# Minibinder variants against a GTP-dependent dephospho-CoA kinase

The target is the GTP-dependent dephospho-CoA kinase of *Thermosphaera aggregans*.

Target sequence: MASAGRSIPCLKPPDHLRKALSLPQGKLYVSDKQAITGLSCDAAVGDVVSRNHYARIRVVDYKTKRNIPTGKGPAGSRVFRVVNPPGCVSLNSFTIGFLKGEHVVEVIGEEDLLVFPLALPSTGVSSIIYGQPNVGVVELDARGIRILKLLKTFKPVNGFI

Starting binder sequence: MTKKELKAKLKETKDKIKWHKKQYKKAKEGANKTAEEIRQDFIKNGEADLAEYNPDMFLKGNKVLLKVILGVIAELKEEKAELKEMIKNA

Predicted structure:
């Protein structure tokens, strides 16, 4: 039986890395609203942290961002859309850290693992924030991450939407 | 790790290198397309949302993608060499 879904080349993190990601991977700010006064960053991942903080690159779930302006909004933000199947990082998403200027990255699928593409070297993205469920906001210094050494541990898979 | 486990890891590493080389080849073919050809590919694949917003950015991004893939291949080749040495010494 042929698959009806779109097949996308992806990299899936190993189980031990997924378990480590359930703990904060950087500076943790406790906030039940996931809103930290005065915090800005190069990139934000997740709908709530993206709404509540300035970030040059905002990575958001396409299906829950109907209220966020797309295209040429008042801030001049551009929209870039990627498909990212659940549980993995699609190869096309690796380009998102290299987007010039302000962008909203609308993710068809799941956006949480896209911290990995944003942490690539030479992207101009050094500070990344994301929400820690039920706790607050994590601020990650991408410069301290040896992302290519992590990516080599990921399993090649075909992802489906 | 046992010698058996090291050999299994080495095979896995070799397979990853082959997979990434295949993706590099596909991305390089895409890097030779025009923005309109990329737009038409999105439409042909039923990805009209991507076609509306993305073609110029995907074209510019292909060179970045090639560099990322080469970086991962380089790390895998280092691991391959380390595993071969560990197997020799196991």
């Amino acid at each position: 039986m042929a698959s009806a879904g779109r097949s996308i080349p992806c990299l899936k993190p190993p189980d031990h890395l997924r378990k480590a990601l359930s703990l904060p991977q950087g500076k943790l700010y406790v906030s039940d609203k996931q809103a930290i006064t005065g915090l800005s960053c190069d990139a934000a991942v997740g709908d709530v942290v993206s709404r509540n903080h300035y970030a040059r690159i905002r990575v958001v779930d396409y299906k829950t961002k109907r209220n966020i302006p797309t295209g040429k909004g008042p801030a001049g933000s551009r929209v870039f859309r990627v498909v990212n199947p659940p549980g993995c990082v699609s190869l096309n998403s690796f380009t998102i850290g290299f987007l010039k200027g302000e962008h909203v990255v609308e993710v068809i699928g799941e956006e949480d693992l896209l911290v990995f593409p944003l942490a690539l070297p030479s992207t101009g993205v050094s500070s990344i924030i994301y929400g820690q469920p039920n706790v607050g906001v994590v601020e990650l210094d991408a410069r301290g991450i040896r992302i290519l050494k992590l990516l080599k541990t990921f399993k090649p898979v075909n992802g489906f939407i | 790790m046992t010698k058996k486990e090291l050999k299994a890891k080495l095979k896995e590493t070799k397979d990853k290198i082959k997979w990434h080389k295949k993706q590099y080849k596909k991305a390089k073919e895409g890097a030779n397309k025009t923005a309109e050809e990329i737009r038409q590919d999105f439409i042909k694949n039923g990805e009209a949302d991507l076609a509306e917003y993305n073609p110029d950015m995907f074209l510019k991004g292909n060179k970045v993608l090639l560099k990322v893939i080469l970086g991962v291949i380089a790390e895998l080749k280092e691991e391959k060499a380390e595993l071969k040495e560990m197997i020799k010494n196991a």

All structures and changes in binding described here are computed, not measured.

1. With Leu76Phe, predicted binding drops sharply relative to the starting design, the first baseline. Leu76, in the binder's second helix, rests against target Lys152. The variant cannot be placed reliably on the target, which suggests that a rigid aromatic ring fits poorly where the smaller leucine sits.

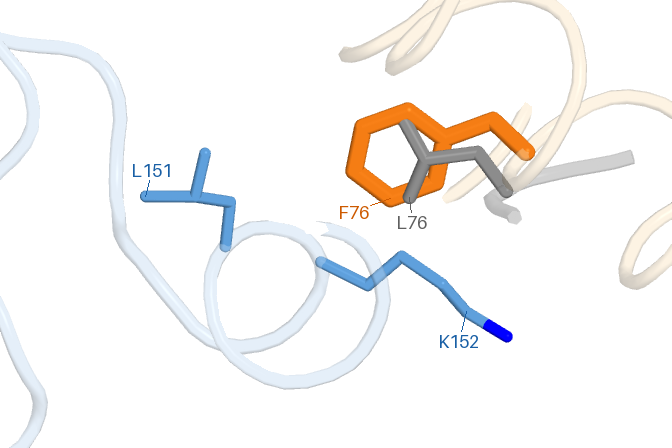
Leu76Phe beside target Leu151 and Lys152, with the old side chain in gray, the new one in orange and target residues in blue. Each close-up shows one of several predicted models, with close polar atoms joined by dashes; only those that persist from model to model count as bonds in the text.

2. For Trp19Val, the prediction is much worse binding. Trp19, in the binder's first helix, covers a nonpolar patch formed by target Pro9, Leu11, Leu91 and Pro156. No dependable complex emerges with valine, which is probably too small to span this patch.

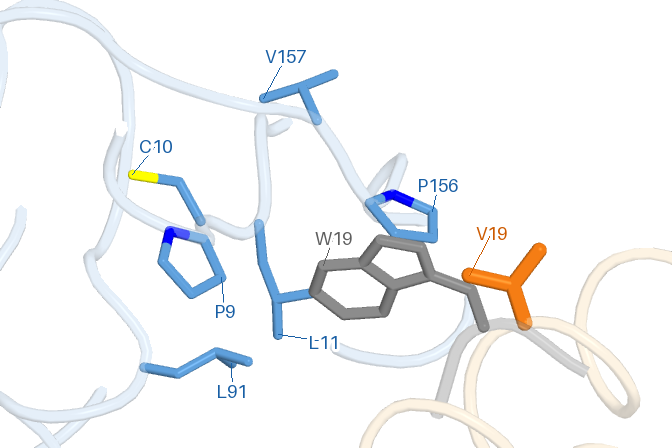
Trp19Val with target Pro9, Leu11, Leu91 and Pro156.

3. According to the model, Trp19Met/Glu79Asn severely impairs recognition of the target. Binder Glu79 only grazes target Lys152 in the baseline, and the variant's binding mode is unresolved. Loss of the broad tryptophan ring is the likelier cause, given variant 2, although the two mutations are not separated.

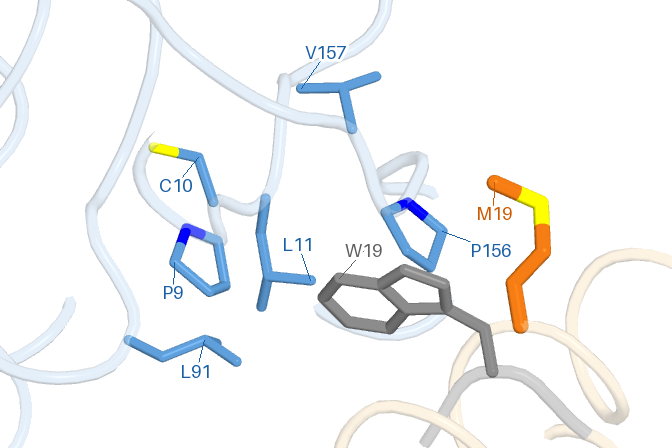
Trp19Met with target Pro9, Leu11, Leu91 and Pro156.

4. Once Met57Leu is in the sequence, expected affinity is essentially unchanged. Leucine, in the second helix, makes the same contacts as methionine with target Phe80 and Leu99, so either appears adequate for this nonpolar surface. The baseline keeps Met57.

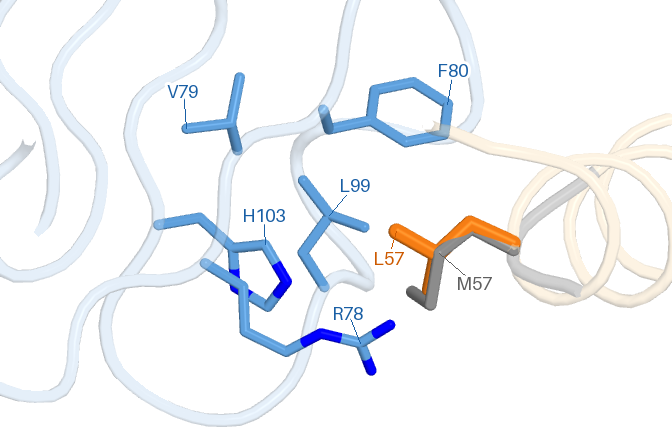
Met57Leu with target Phe80 and Leu99.

5. The modelled consequence of Leu50Gln is that binding improves. Both side chains lie against target Arg81 from the second helix, and a polar amide may be the better neighbor for a charged group. Farther along the helix, binder Lys60 gains contact with target Phe98 and binder Val64 with target Gly97, while binder Leu65 loses target Phe94. A shift in the helix's seating may therefore also contribute. This variant becomes the baseline.

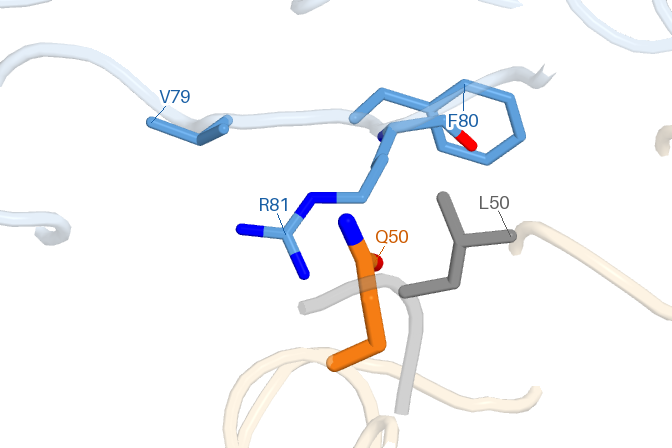
Leu50Gln near target Val79, Phe80 and Arg81, with the old binder laid onto the new pose.

6. Asn45Asp gives a predicted affinity that about matches the baseline. Asn45, in the first helix, only brushes target Ala2, and aspartate has no persistent partner. Binder Gln50 and Asn54 gain hydrogen bonds to the backbone of target Val79 without evident benefit. The mutation is not kept.

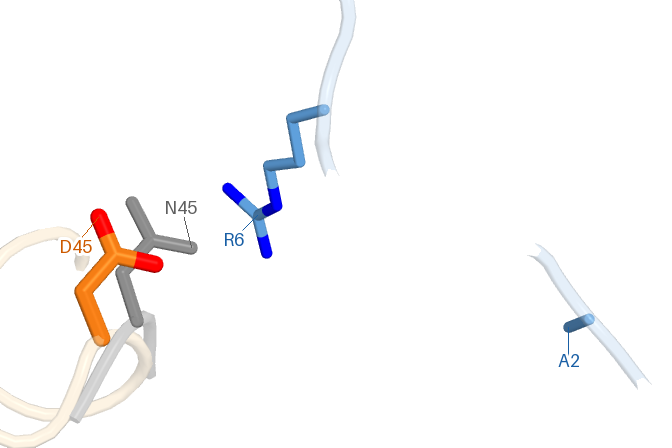
Asn45Asp near target Ala2 and Arg6.

7. With His20Phe/Phe58Tyr, predicted binding stays about level. Both binder positions go from marginal to fuller contact: Phe20 meets target Leu11, and Tyr58 lies against target Phe80 and hydrogen bonds to the backbone of target Arg81. Binder Lys16 also gains a hydrogen bond to the backbone of target Phe154. The contacts do not explain the lack of improvement, and neither mutation is retained.

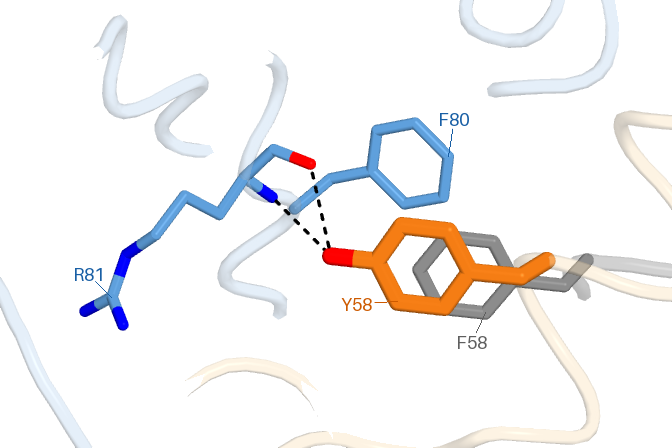
Phe58Tyr with target Phe80 and Arg81.

8. For Lys16Leu/Glu75Tyr, the computed outcome is much worse binding. In the baseline, binder Lys16 hydrogen bonds to the backbone of target Lys152 and touches target Pro156. Binder Glu75 lies against target Leu148 and Lys152 and forms a salt bridge with target Lys149. The variant yields no reliable complex. Leucine cannot supply the side-chain hydrogen bond, and tyrosine may be too bulky, but either mutation could be responsible.

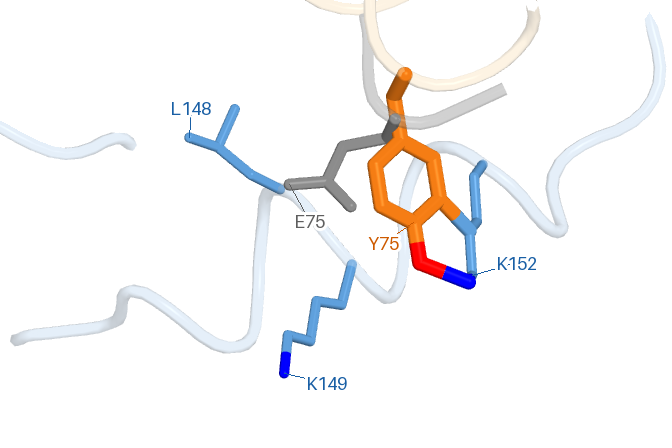
Glu75Tyr with target Leu148, Lys149 and Lys152.

9. According to the model, His20Phe/Met57Gln probably leaves recognition intact. Binder Phe20 again reaches target Leu11, and binder Lys16 again bonds to the backbone of target Phe154. Gln57 preserves the methionine's contact with target Phe80, suggesting that position 57 accepts medium-sized side chains of differing polarity. The baseline stands.

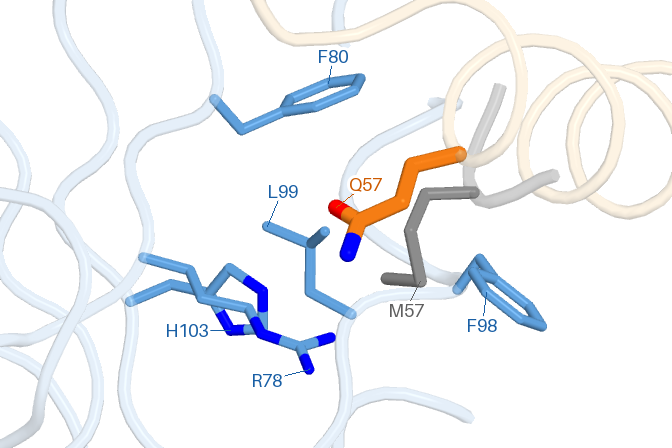
Met57Gln with target Phe80, Phe98 and Leu99.

10. Once Gly61His is introduced, expected affinity is lower. Gly61, in the second helix, lightly touches target Thr95 and Phe98. Histidine presses against Thr95, and binder Tyr53 gains target Arg78, but the contacts of binder Lys60 with target Phe98 and binder Val64 with target Gly97 disappear. The added bulk plausibly holds the two helices apart, and Gly61 stays.

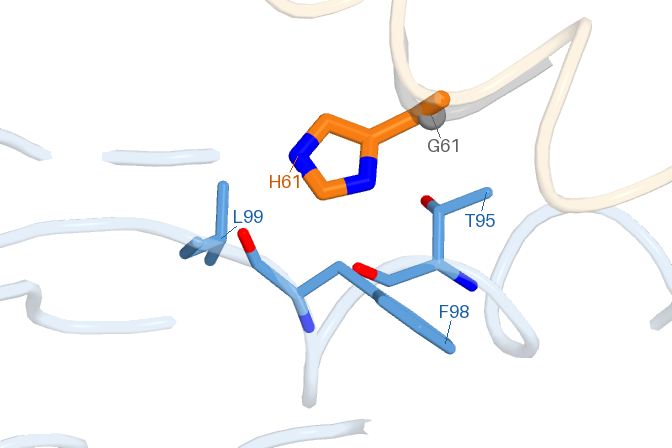
Gly61His with target Thr95, Phe98 and Leu99.

11. The modelled consequence of Gln50Ile/Lys60Glu is that binding worsens. Binder Ile50 keeps target Arg81 and adds target Ile108, whereas Glu60 loses the lysine's contact with target Phe98. Binder Val64 leaves target Gly97 and binder Leu65 regains target Phe94, reversing the shifts of variant 5. Either a nonpolar residue at position 50 or the shorter, acidic one at position 60 could account for the decline. Both are dropped.

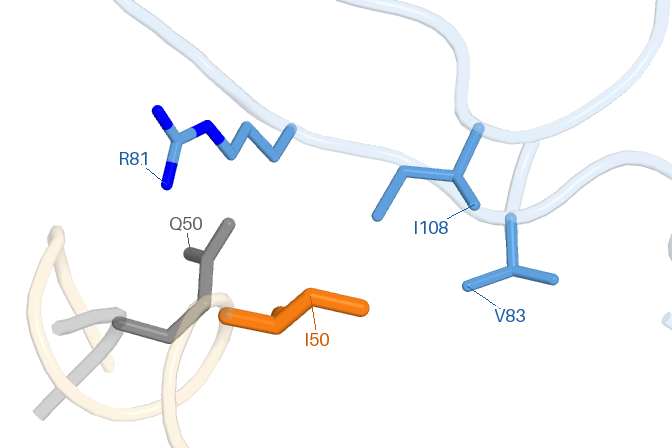
Gln50Ile near target Arg81, Val83 and Ile108, with the old binder laid onto the new pose.

12. Trp19Leu/Val72Asp gives a predicted affinity far below the baseline, with no trustworthy binding mode. The tryptophan again leaves its nonpolar patch, while a charge replaces the valine that sits against target Leu151 and Lys152. Burying aspartate beside a leucine could be costly, but the earlier replacements of Trp19 suggest that losing the ring may be enough.

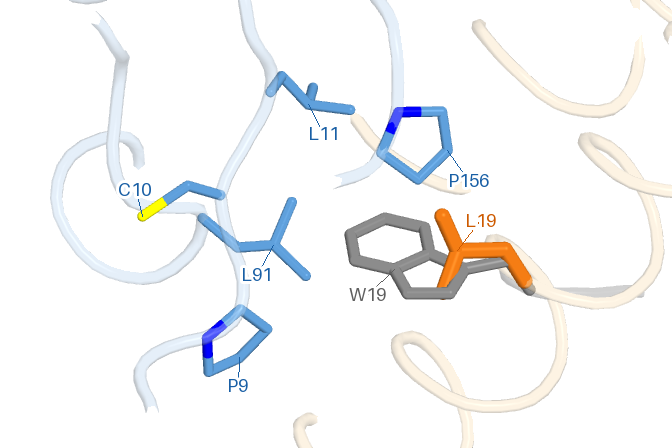
Trp19Leu near target Pro9, Leu11, Leu91 and Pro156, with the variant laid onto the earlier design's pose.

13. With Ala8Lys/Lys33Glu, predicted binding goes up. Neither position, both in the first helix, holds a lasting contact with the target before or after mutation. Elsewhere, binder Glu37 gains a salt bridge with target Arg6, binder Asp41 meets target Met1, and binder Phe42 meets target Arg81, which binder Gln50 no longer touches. The effect appears indirect, perhaps through altered surface charge or helix positioning, and cannot be assigned to either mutation. This variant becomes the baseline.

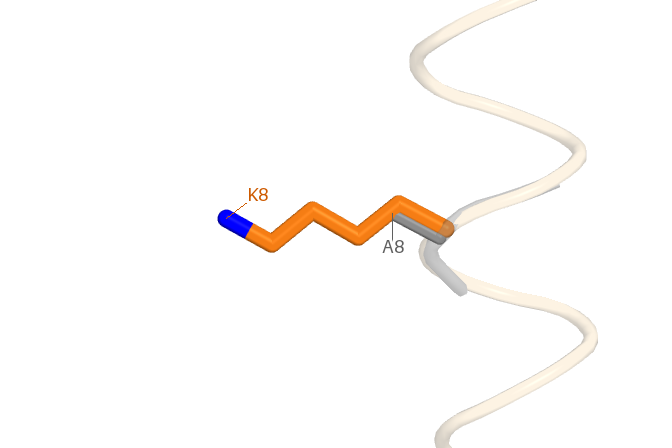
Ala8Lys, with no target residue close enough to be drawn.

14. For Asp41Glu, the prediction is neutral. The longer side chain keeps the contact with target Met1 and also reaches target Ala2. These residues lie in the target's N-terminal loop, which may be too mobile to reward extra contact. The baseline keeps Asp41.

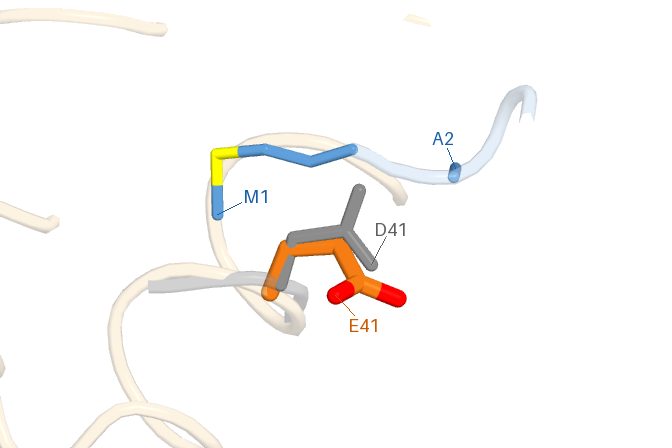
Asp41Glu with target Met1 and Ala2.

15. According to the model, Val64Ile/Glu75Arg probably impairs recognition. Binder Ile64 retains the valine's contacts with target Gly97 and Phe98. Binder Arg75 still lies against target Leu148 and Lys152 but cannot form the salt bridge with target Lys149, while binder Glu79 gains one with Lys152. Repulsion between arginine and the target's lysines, or crowding by isoleucine, may be responsible. Neither mutation is kept.

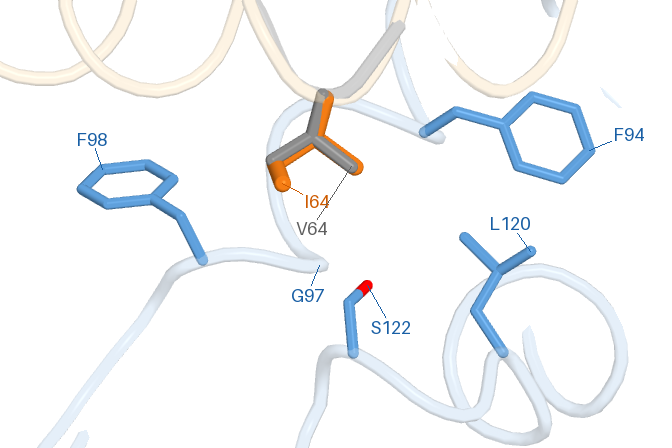
Val64Ile with target Phe94, Gly97, Phe98 and Leu120.

16. Once Glu75Gly is in place, expected affinity is about the same. Glycine gives up the salt bridge with target Lys149 and the contact with target Leu148, and only skims target Lys152. These interactions thus appear dispensable, so the declines in variants 8 and 15 more likely reflect the side chains introduced at position 75 or the accompanying mutations. The baseline is unchanged.

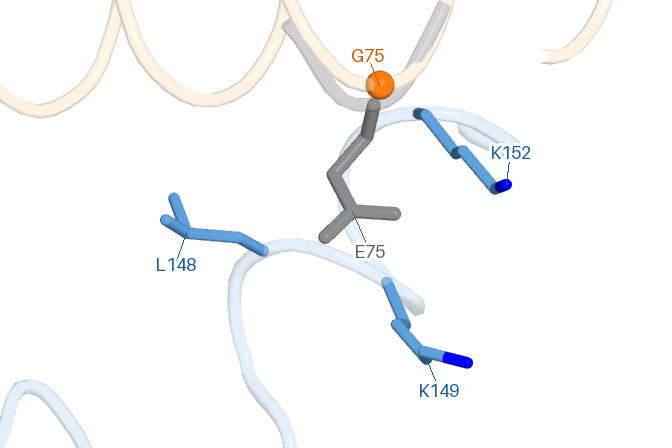
Glu75Gly with target Leu148, Lys149 and Lys152.

The best design is variant 13, which carries Ala8Lys/Lys33Glu/Leu50Gln. It is predicted to bind far better than the starting design, and its interface is modelled with confidence.

Final binder sequence: MTKKELKKKLKETKDKIKWHKKQYKKAKEGANETAEEIRQDFIKNGEADQAEYNPDMFLKGNKVLLKVILGVIAELKEEKAELKEMIKNA

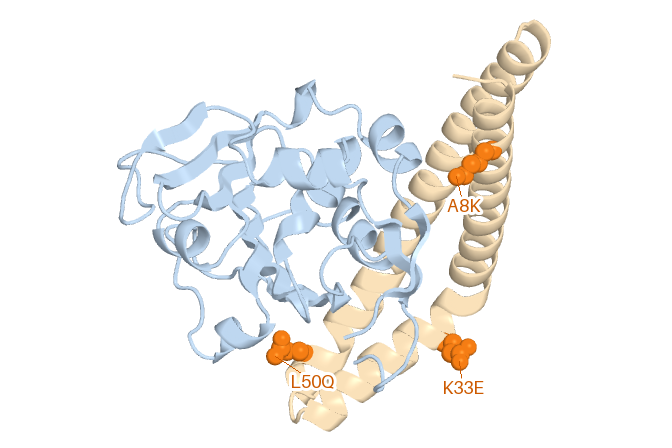
The whole final complex, with the target in pale blue, the binder in pale orange and side chains that differ from the start as orange spheres.

The predictions favor a large aromatic side chain at binder position 19, over target Pro9, Leu11, Leu91 and Pro156; every variant lacking Trp19 fares far worse. Nearby, Lys16 bonds to the backbone of target Lys152 and seems worth keeping, although it is never changed alone.

Along the binder's second helix, the predictions favor a close fit without added bulk: glycine at 61, facing target Thr95 and Phe98, and leucine over phenylalanine at 76, against target Lys152. Between them, aliphatic Val64, Leu65, Val68 and Val72 cover target Leu91, Phe94, Gly97, Phe98, Leu120 and Leu151, and binder Lys60 adjoins target Phe98. Positions 57 and 75 are more permissive, though arginine and tyrosine at 75 appear only in variants predicted to bind worse.

At the polar edge, the predictions favor glutamine over leucine at binder position 50, together with Lys8 and Glu33 away from the interface. In that setting, binder Glu37 pairs with target Arg6, and binder Glu47 with target Lys65 and Arg81. Extra contacts from binder positions 20, 41 and 58 bring no clear predicted gain.